Variants of a nanobody against a Streptomyces sigma-70 region 2 protein

The target was an RNA polymerase sigma-70 region 2 domain-containing protein from Streptomyces.

Target sequence: MSTVSERREAPSLDEPPIDVELIGDSTETALVMQLGTSTREDVNTRTPILIGHLQQLLAEELGADKDETVRRLFHEAYRLLDLKTRPAPDATTFAAYMFMGEVASLTRRFLWVYTQRSRTGVA

Starting nanobody sequence: EVQLVESGGGLVQPGRSLTLSCAASGFTVDDYYMTWYRQAPGKQRELVAFILGGRTYYADSVKGRFTISRDNAKNSIYLQMNSLRPEDTALYYCAALDIHPPYGRGAKRYWGQGTQVTVSS

In silico complex, binder last:
Amino acid sequence: MSTVSERREAPSLDEPPIDVELIGDSTETALVMQLGTSTREDVNTRTPILIGHLQQLLAEELGADKDETVRRLFHEAYRLLDLKTRPAPDATTFAAYMFMGEVASLTRRFLWVYTQRSRTGVA
Amino acid sequence: EVQLVESGGGLVQPGRSLTLSCAASGFTVDDYYMTWYRQAPGKQRELVAFILGGRTYYADSVKGRFTISRDNAKNSIYLQMNSLRPEDTALYYCAALDIHPPYGRGAKRYWGQGTQVTVSS
């Protein structure tokens, strides 16, 4: 028997559009933050924003199956976001700041790949 | 077959609380980046909170008021929303991102249908 997902048809759900300007600004803001003038709260506030942006970009078709450089970026992202290797929530501010920087740097590299593919029309 | 089903939305007064649930099937929530998003009328969908293993992250606008949690036995995640404000009014979506290497087509993200939260007098 077919799925019983109706009675009332469900509306289609699209991926949110990639906001290149927003993601670019977010990564730049994080990358210019200074360890000596940043609080743990500043780092903790920005890191989930950056991870959310990275998650959006990871869901895009960026050609990893045909481009070794892109495949390596995905491998780096999976390693960086591997939950089993991440510091505990009570990690030092230095460790948290370094992690935020790594996420921001990687997100910027993914954003560049995304924008190059959008300009060339390659899906 | 992957499915995500949100529930728990409703109409509430400012200052009250709600708990949203997202039941997953077709995968194990512990293996995925599980995220709550919301979309207010006329706005882009925005990240609210996510959970990876034992780590949680929150958008600044909800920090201190919302709590995401995971129950592996029920294969579900939850969003406890306290001190609700009119600006929290939105359609709330559960999402799952598969980030297990290797991927032939990149990461796949799955969405639920959403559950409406309306905060109004």

Every structure and binding outcome described here was predicted by computation, and none was measured.

The first step, R109F in CDR3 of the nanobody (residues are numbered sequentially along each chain), was predicted to be unfavorable for binding. It exchanged a flexible, positively charged side chain for an aromatic ring. Neither the starting design nor the variant could be placed reliably on the target, so no contact could explain the result. The starting design remained the parent, meaning the best design so far and the one to receive the next mutation.

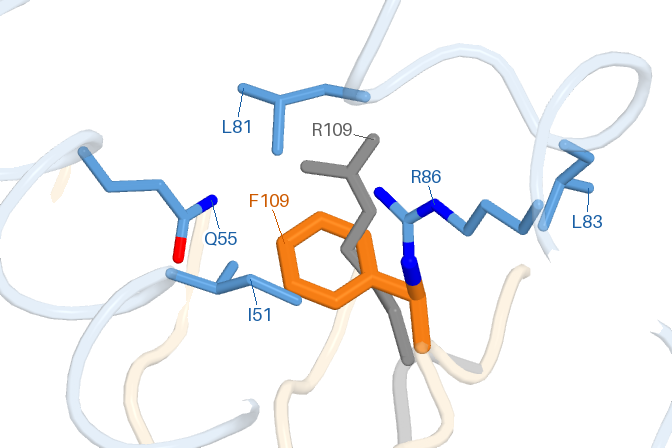
R109F is shown with the old binder laid onto the new pose, the old side chain in gray, the new one in orange, and target residues Ile51, Gln55, Leu81, Leu83 and Arg86 in blue. In every panel, a dashed line is a polar contact in that particular model; the text goes by what most predictions agree on, which may be fewer bonds.

With F50L, in CDR2, predicted binding suffered. Leucine kept the position hydrophobic while giving up the flat ring of phenylalanine. The binding mode stayed uncertain, and the mutation was dropped.

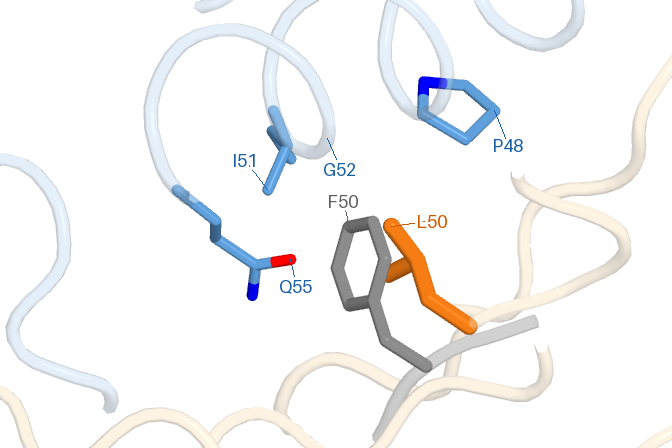
F50L is shown with target residues Pro48, Ile51, Gly52 and Gln55.

The next step examined F50M, and modelled binding was diminished by it. Methionine offered an unbranched, more pliable hydrophobic chain at the same position, but there was again no dependable complex to interpret. The parent kept Phe50.

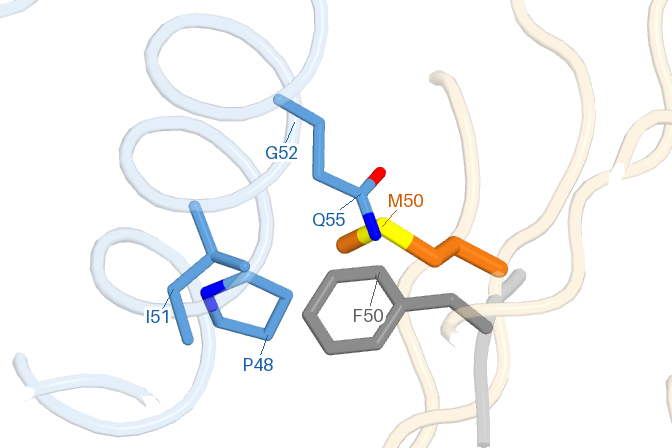
F50M is shown with Pro48, Ile51, Gly52 and Gln55 of the target.

In models of the complex, the T35R variant bound less favorably than the parent. This mutation put a long, charged side chain in place of a small polar one in CDR1. The nanobody still had no well-defined position on the target, leaving the cause unknown, and Thr35 stayed.

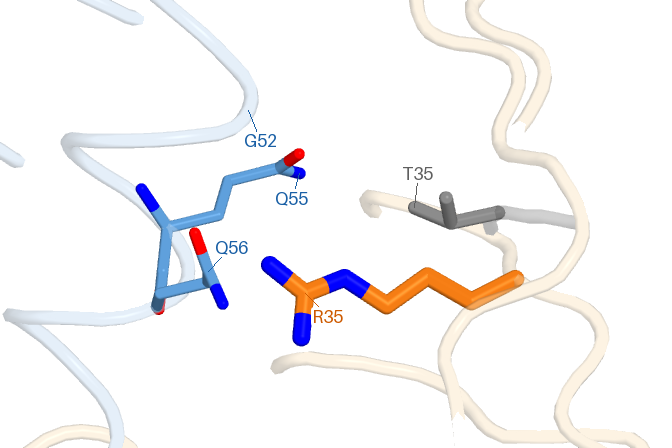
T35R is shown with target residues Gly52, Gln55 and Gln56.

Between the parent and the G106R variant, the better predicted binder was the variant, by a wide margin. With arginine at this CDR3 position, the complex took on a well-defined arrangement. Arg106 formed a salt bridge with target Glu61, made a hydrogen bond to the backbone of target Ala59, and lay against Glu61 and Phe74. Arginine suits such a site, where an acidic loop meets helices, because its charged tip can pair with carboxylates and backbone carbonyls while the rest of the side chain covers nonpolar surface. It probably supplied an anchor that glycine could not. G106R was carried forward.

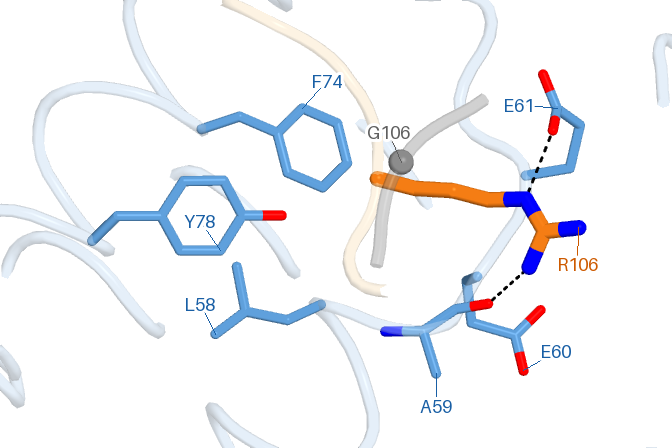
G106R is shown with target residues Leu58, Ala59, Glu60, Glu61, Phe74 and Tyr78.

G104K, made on this new parent, was computed to be strongly unfavorable. Gly104 of CDR3 had only grazed target Ala64, Arg71 and Phe74, and with lysine there the nanobody could no longer be placed with confidence. The loop may have had little room for a side chain, or may have needed a backbone shape that glycine adopts most easily. A positive charge near target Arg71 could have added to the cost. The mutation was not kept.

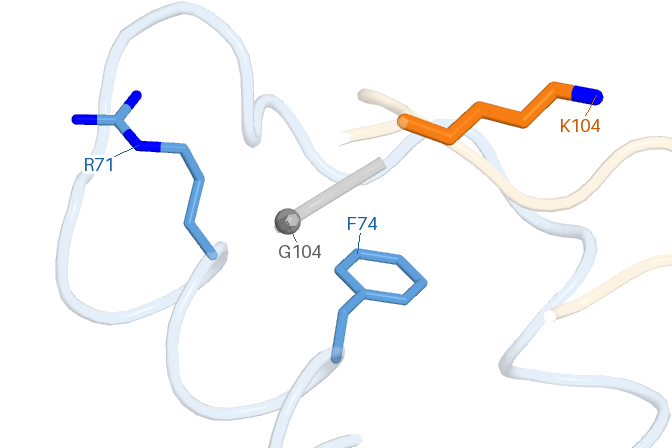
The G104K variant is laid onto the parent's pose, with target residues Arg71 and Phe74.

In the case of R109L, predicted binding declined. The parent's Arg109 rested against target Glu15 and formed a salt bridge with it, whereas leucine lay against target Ala59 and the nanobody shifted. Elsewhere, binder Arg55 lost its hydrogen bond to the backbone of target Pro87, although it also escaped the like charge of target Arg86. That relief and the new nonpolar contact apparently did not repay the lost polar interactions, and Arg109 was retained.

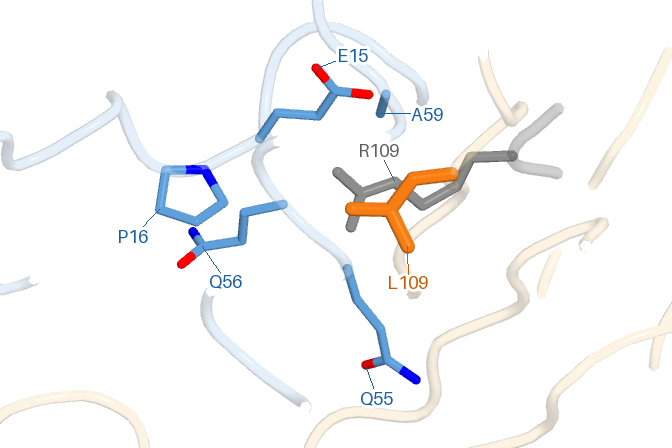
R109L is shown with target residues Glu15, Pro16, Gln55, Gln56 and Ala59.

When L97V was examined, modelled binding was greatly diminished. Leu97 of CDR3 had been in contact with Gln55 on a target helix, and the valine variant had no reliable binding mode. Valine is shorter than leucine and branches nearer the backbone, so it may have fallen short of the helix or disturbed the base of CDR3. The parent kept its leucine.

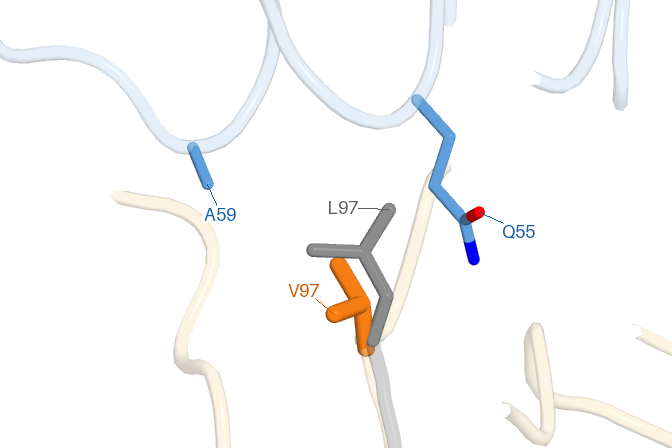
The L97V variant is laid onto the parent's pose, with target residues Gln55 and Ala59.

In the predicted complex, the G104D variant bound far less favorably than the parent. Aspartate did meet target Arg71, a pairing that looks attractive on charge alone, but no salt bridge appeared. Meanwhile binder Tyr103 lost its contacts with target Arg71 and His75, and binder Arg106 lost its hydrogen bond to the Ala59 backbone. Side chains of both charges had now done poorly here, which suggested that space or loop geometry mattered more than charge. Gly104 stayed.

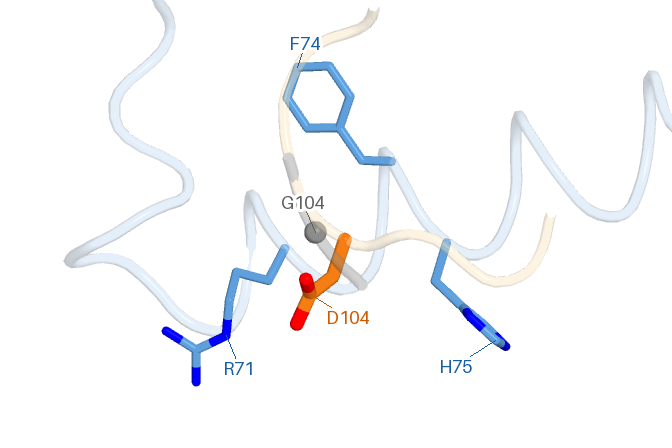
G104D is shown with target residues Arg71, Phe74 and His75.

Of the parent and the Y33S variant, the variant was predicted to be much the better binder. Tyr33 of CDR1 had leaned on target Ile51, Gln55 and Leu81, and serine replaced that packing with a hydrogen bond to Gln55. Binder Arg55 traded its hydrogen bond to the Pro87 backbone for contact with target Phe99, and binder Ile99 lost contact with target Tyr78. The contacts alone did not account for so large a gain. One possibility is that the bulky ring had crowded the target helix, while a small hydroxyl side chain could engage the glutamine amide without strain. Y33S joined G106R in the parent.

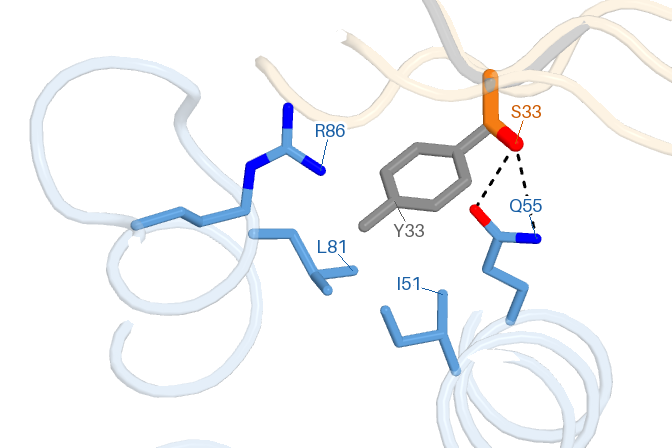
Y33S is shown with target residues Ile51, Gln55, Leu81 and Arg86.

R55S had no clear effect on predicted binding. Arg55 of CDR2 had lain against target Phe99, while serine only brushed target Ile51 and Arg86, and binder Trp111 lost its contact with target Pro16. These interactions seemed either to contribute little in this parent or to be offset by removing a positive charge from the neighborhood of Arg86. With no advantage to the variant, Arg55 remained.

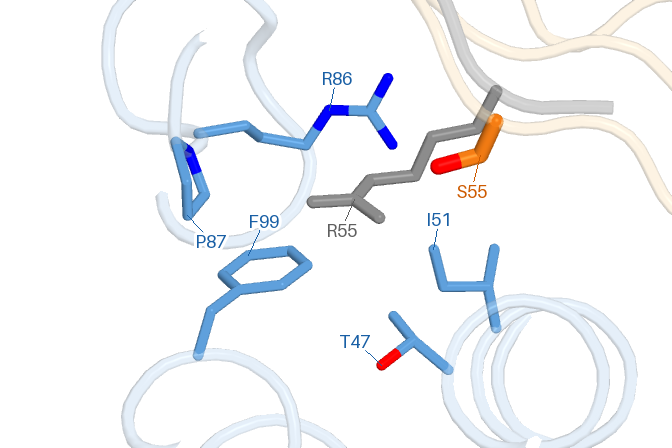
R55S is shown with target residues Thr47, Ile51, Arg86, Pro87 and Phe99.

With Y103P, computed binding suffered. Tyr103 of CDR3 had made a hydrogen bond to target Glu68 and lain along Arg71, Arg72 and His75 of the same helix. Proline kept no consistent contact with the target. It lacks both the broad ring and the hydroxyl of tyrosine, which probably explained the loss, and its rigid backbone may also have altered the loop. The mutation was discarded.

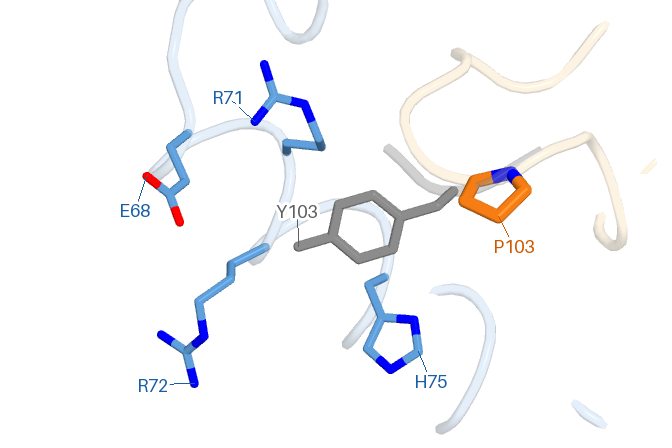
Y103P is shown with target residues Glu68, Arg71, Arg72 and His75.

T56V was examined next, and predicted binding was essentially unaffected. The mutation replaced a hydroxyl with a methyl group in CDR2 while preserving the shape of the side chain. Both residues made only glancing contact with target Pro48, so the target probably had little means of telling them apart. The parent was unchanged.

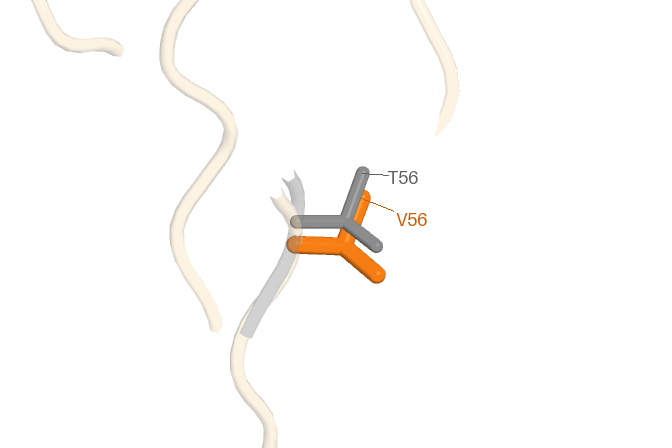
T56V is shown with no target residue near enough to be drawn.

In models of the complex, the R106L variant bound far less favorably than the parent. Leucine could offer nonpolar surface, but neither the salt bridge to target Glu61 nor the side-chain hydrogen bond to the Ala59 backbone, and the binding mode became uncertain again. Since both glycine and leucine left the complex ill defined, the value of Arg106 probably lay in its charge, reach and hydrogen bonding more than in simple bulk. Arginine was kept.

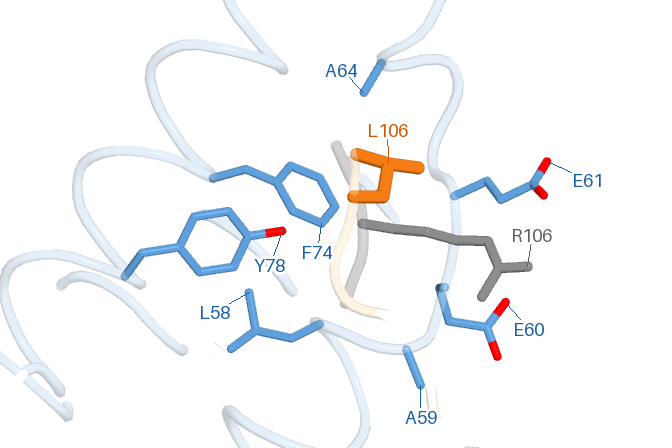
R106L is shown with target residues Leu58, Ala59, Glu60, Glu61, Ala64, Phe74 and Tyr78.

Between the parent and the G104A variant, the better predicted binder was the parent. Alanine settled against target Phe74 and His75, binder Arg106 gained contact with target Glu60, and binder Trp111 with target Glu15. However, the neighboring Tyr103 lost its hydrogen bond to target Glu68 and its packing against Arg71 and His75. The penalty was smaller than with lysine or aspartate, yet even a methyl group appeared to dislodge the tyrosine at a cost greater than the new contacts were worth. Glycine again stayed.

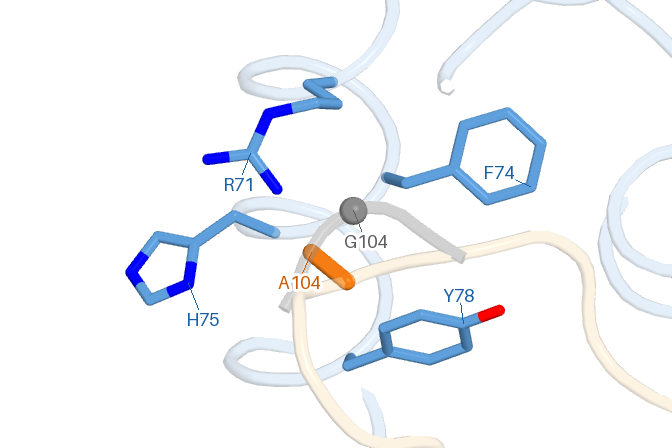
G104A is shown with target residues Arg71, Phe74, His75 and Tyr78.

F50M, now made on the parent carrying Y33S and G106R, was predicted to be favorable. Phenylalanine had covered target Pro48, Ile51 and Gly52, whereas methionine lay against Ile51 alone, and the nanobody shifted. Binder Asp30 gained a salt bridge with target Lys84, and binder Arg55 left Phe99 to contact target Leu83 and form a salt bridge with Asp90. Binder Tyr37 and Gln44 lost their contacts with target Pro16 and Pro17, respectively. The flexible side chain may have allowed a seating with better charge pairing. The same mutation had been unfavorable in the starting design, so its benefit apparently depended on one or both of the mutations adopted since. F50M was kept.

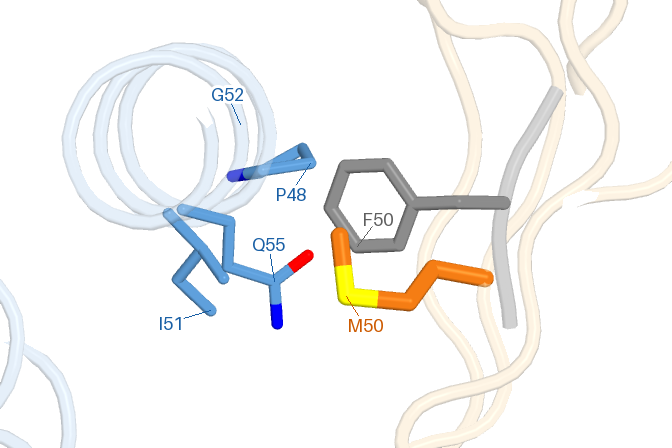
F50M is shown with target residues Pro48, Ile51, Gly52 and Gln55.

The best design of the series combined Y33S, F50M and G106R. It had a confidently modelled interface and was predicted to bind far better than the starting nanobody.

Final sequence: EVQLVESGGGLVQPGRSLTLSCAASGFTVDDYSMTWYRQAPGKQRELVAMILGGRTYYADSVKGRFTISRDNAKNSIYLQMNSLRPEDTALYYCAALDIHPPYGRRAKRYWGQGTQVTVSS

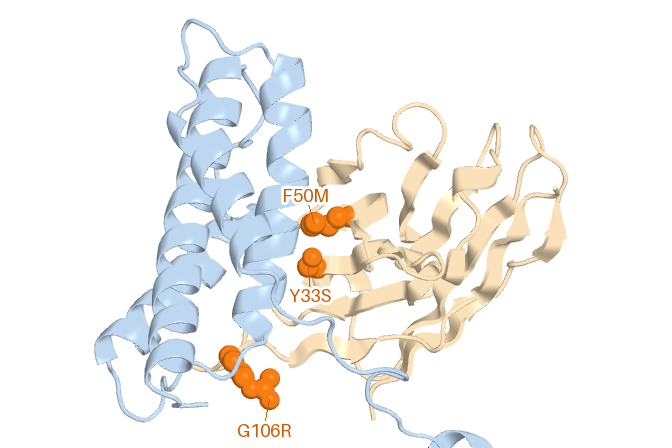
The whole final complex is shown with the target in pale blue, the binder in pale orange, and the side chains introduced by Y33S, F50M and G106R as orange spheres.

Taken together, the predictions favored a binder anchored through CDR3. They called for arginine at position 106 to engage target Glu61, Phe74 and the Ala59 backbone, tyrosine at 103 to lie along the helix bearing Glu68, Arg71 and His75, and glycine at 104 between them. They also preferred leucine at 97 against target Gln55 and arginine at 109 opposite target Glu15. Facing the helix that carries target Ile51 and Gln55, they favored a small hydrogen-bonding serine at 33 and, with Ser33 and Arg106 in place, a flexible methionine at 50, each over an aromatic residue.

Around this core, the final model paired binder Asp30 and Asp31 with target Lys84, set binder Leu52 against target Ile51, Leu81 and Leu83, and brought framework Arg45 and Trp111 against the target loop around Pro16, although none of these positions was varied. Position 56 tolerated valine and position 55 tolerated serine, the latter tested only before Arg55 had paired with target Asp90. The changes to avoid, according to the predictions, were adding a side chain at 104, replacing the arginine at 106 or 109 with a hydrophobic residue, shortening Leu97 to valine, and exchanging Tyr103 for proline.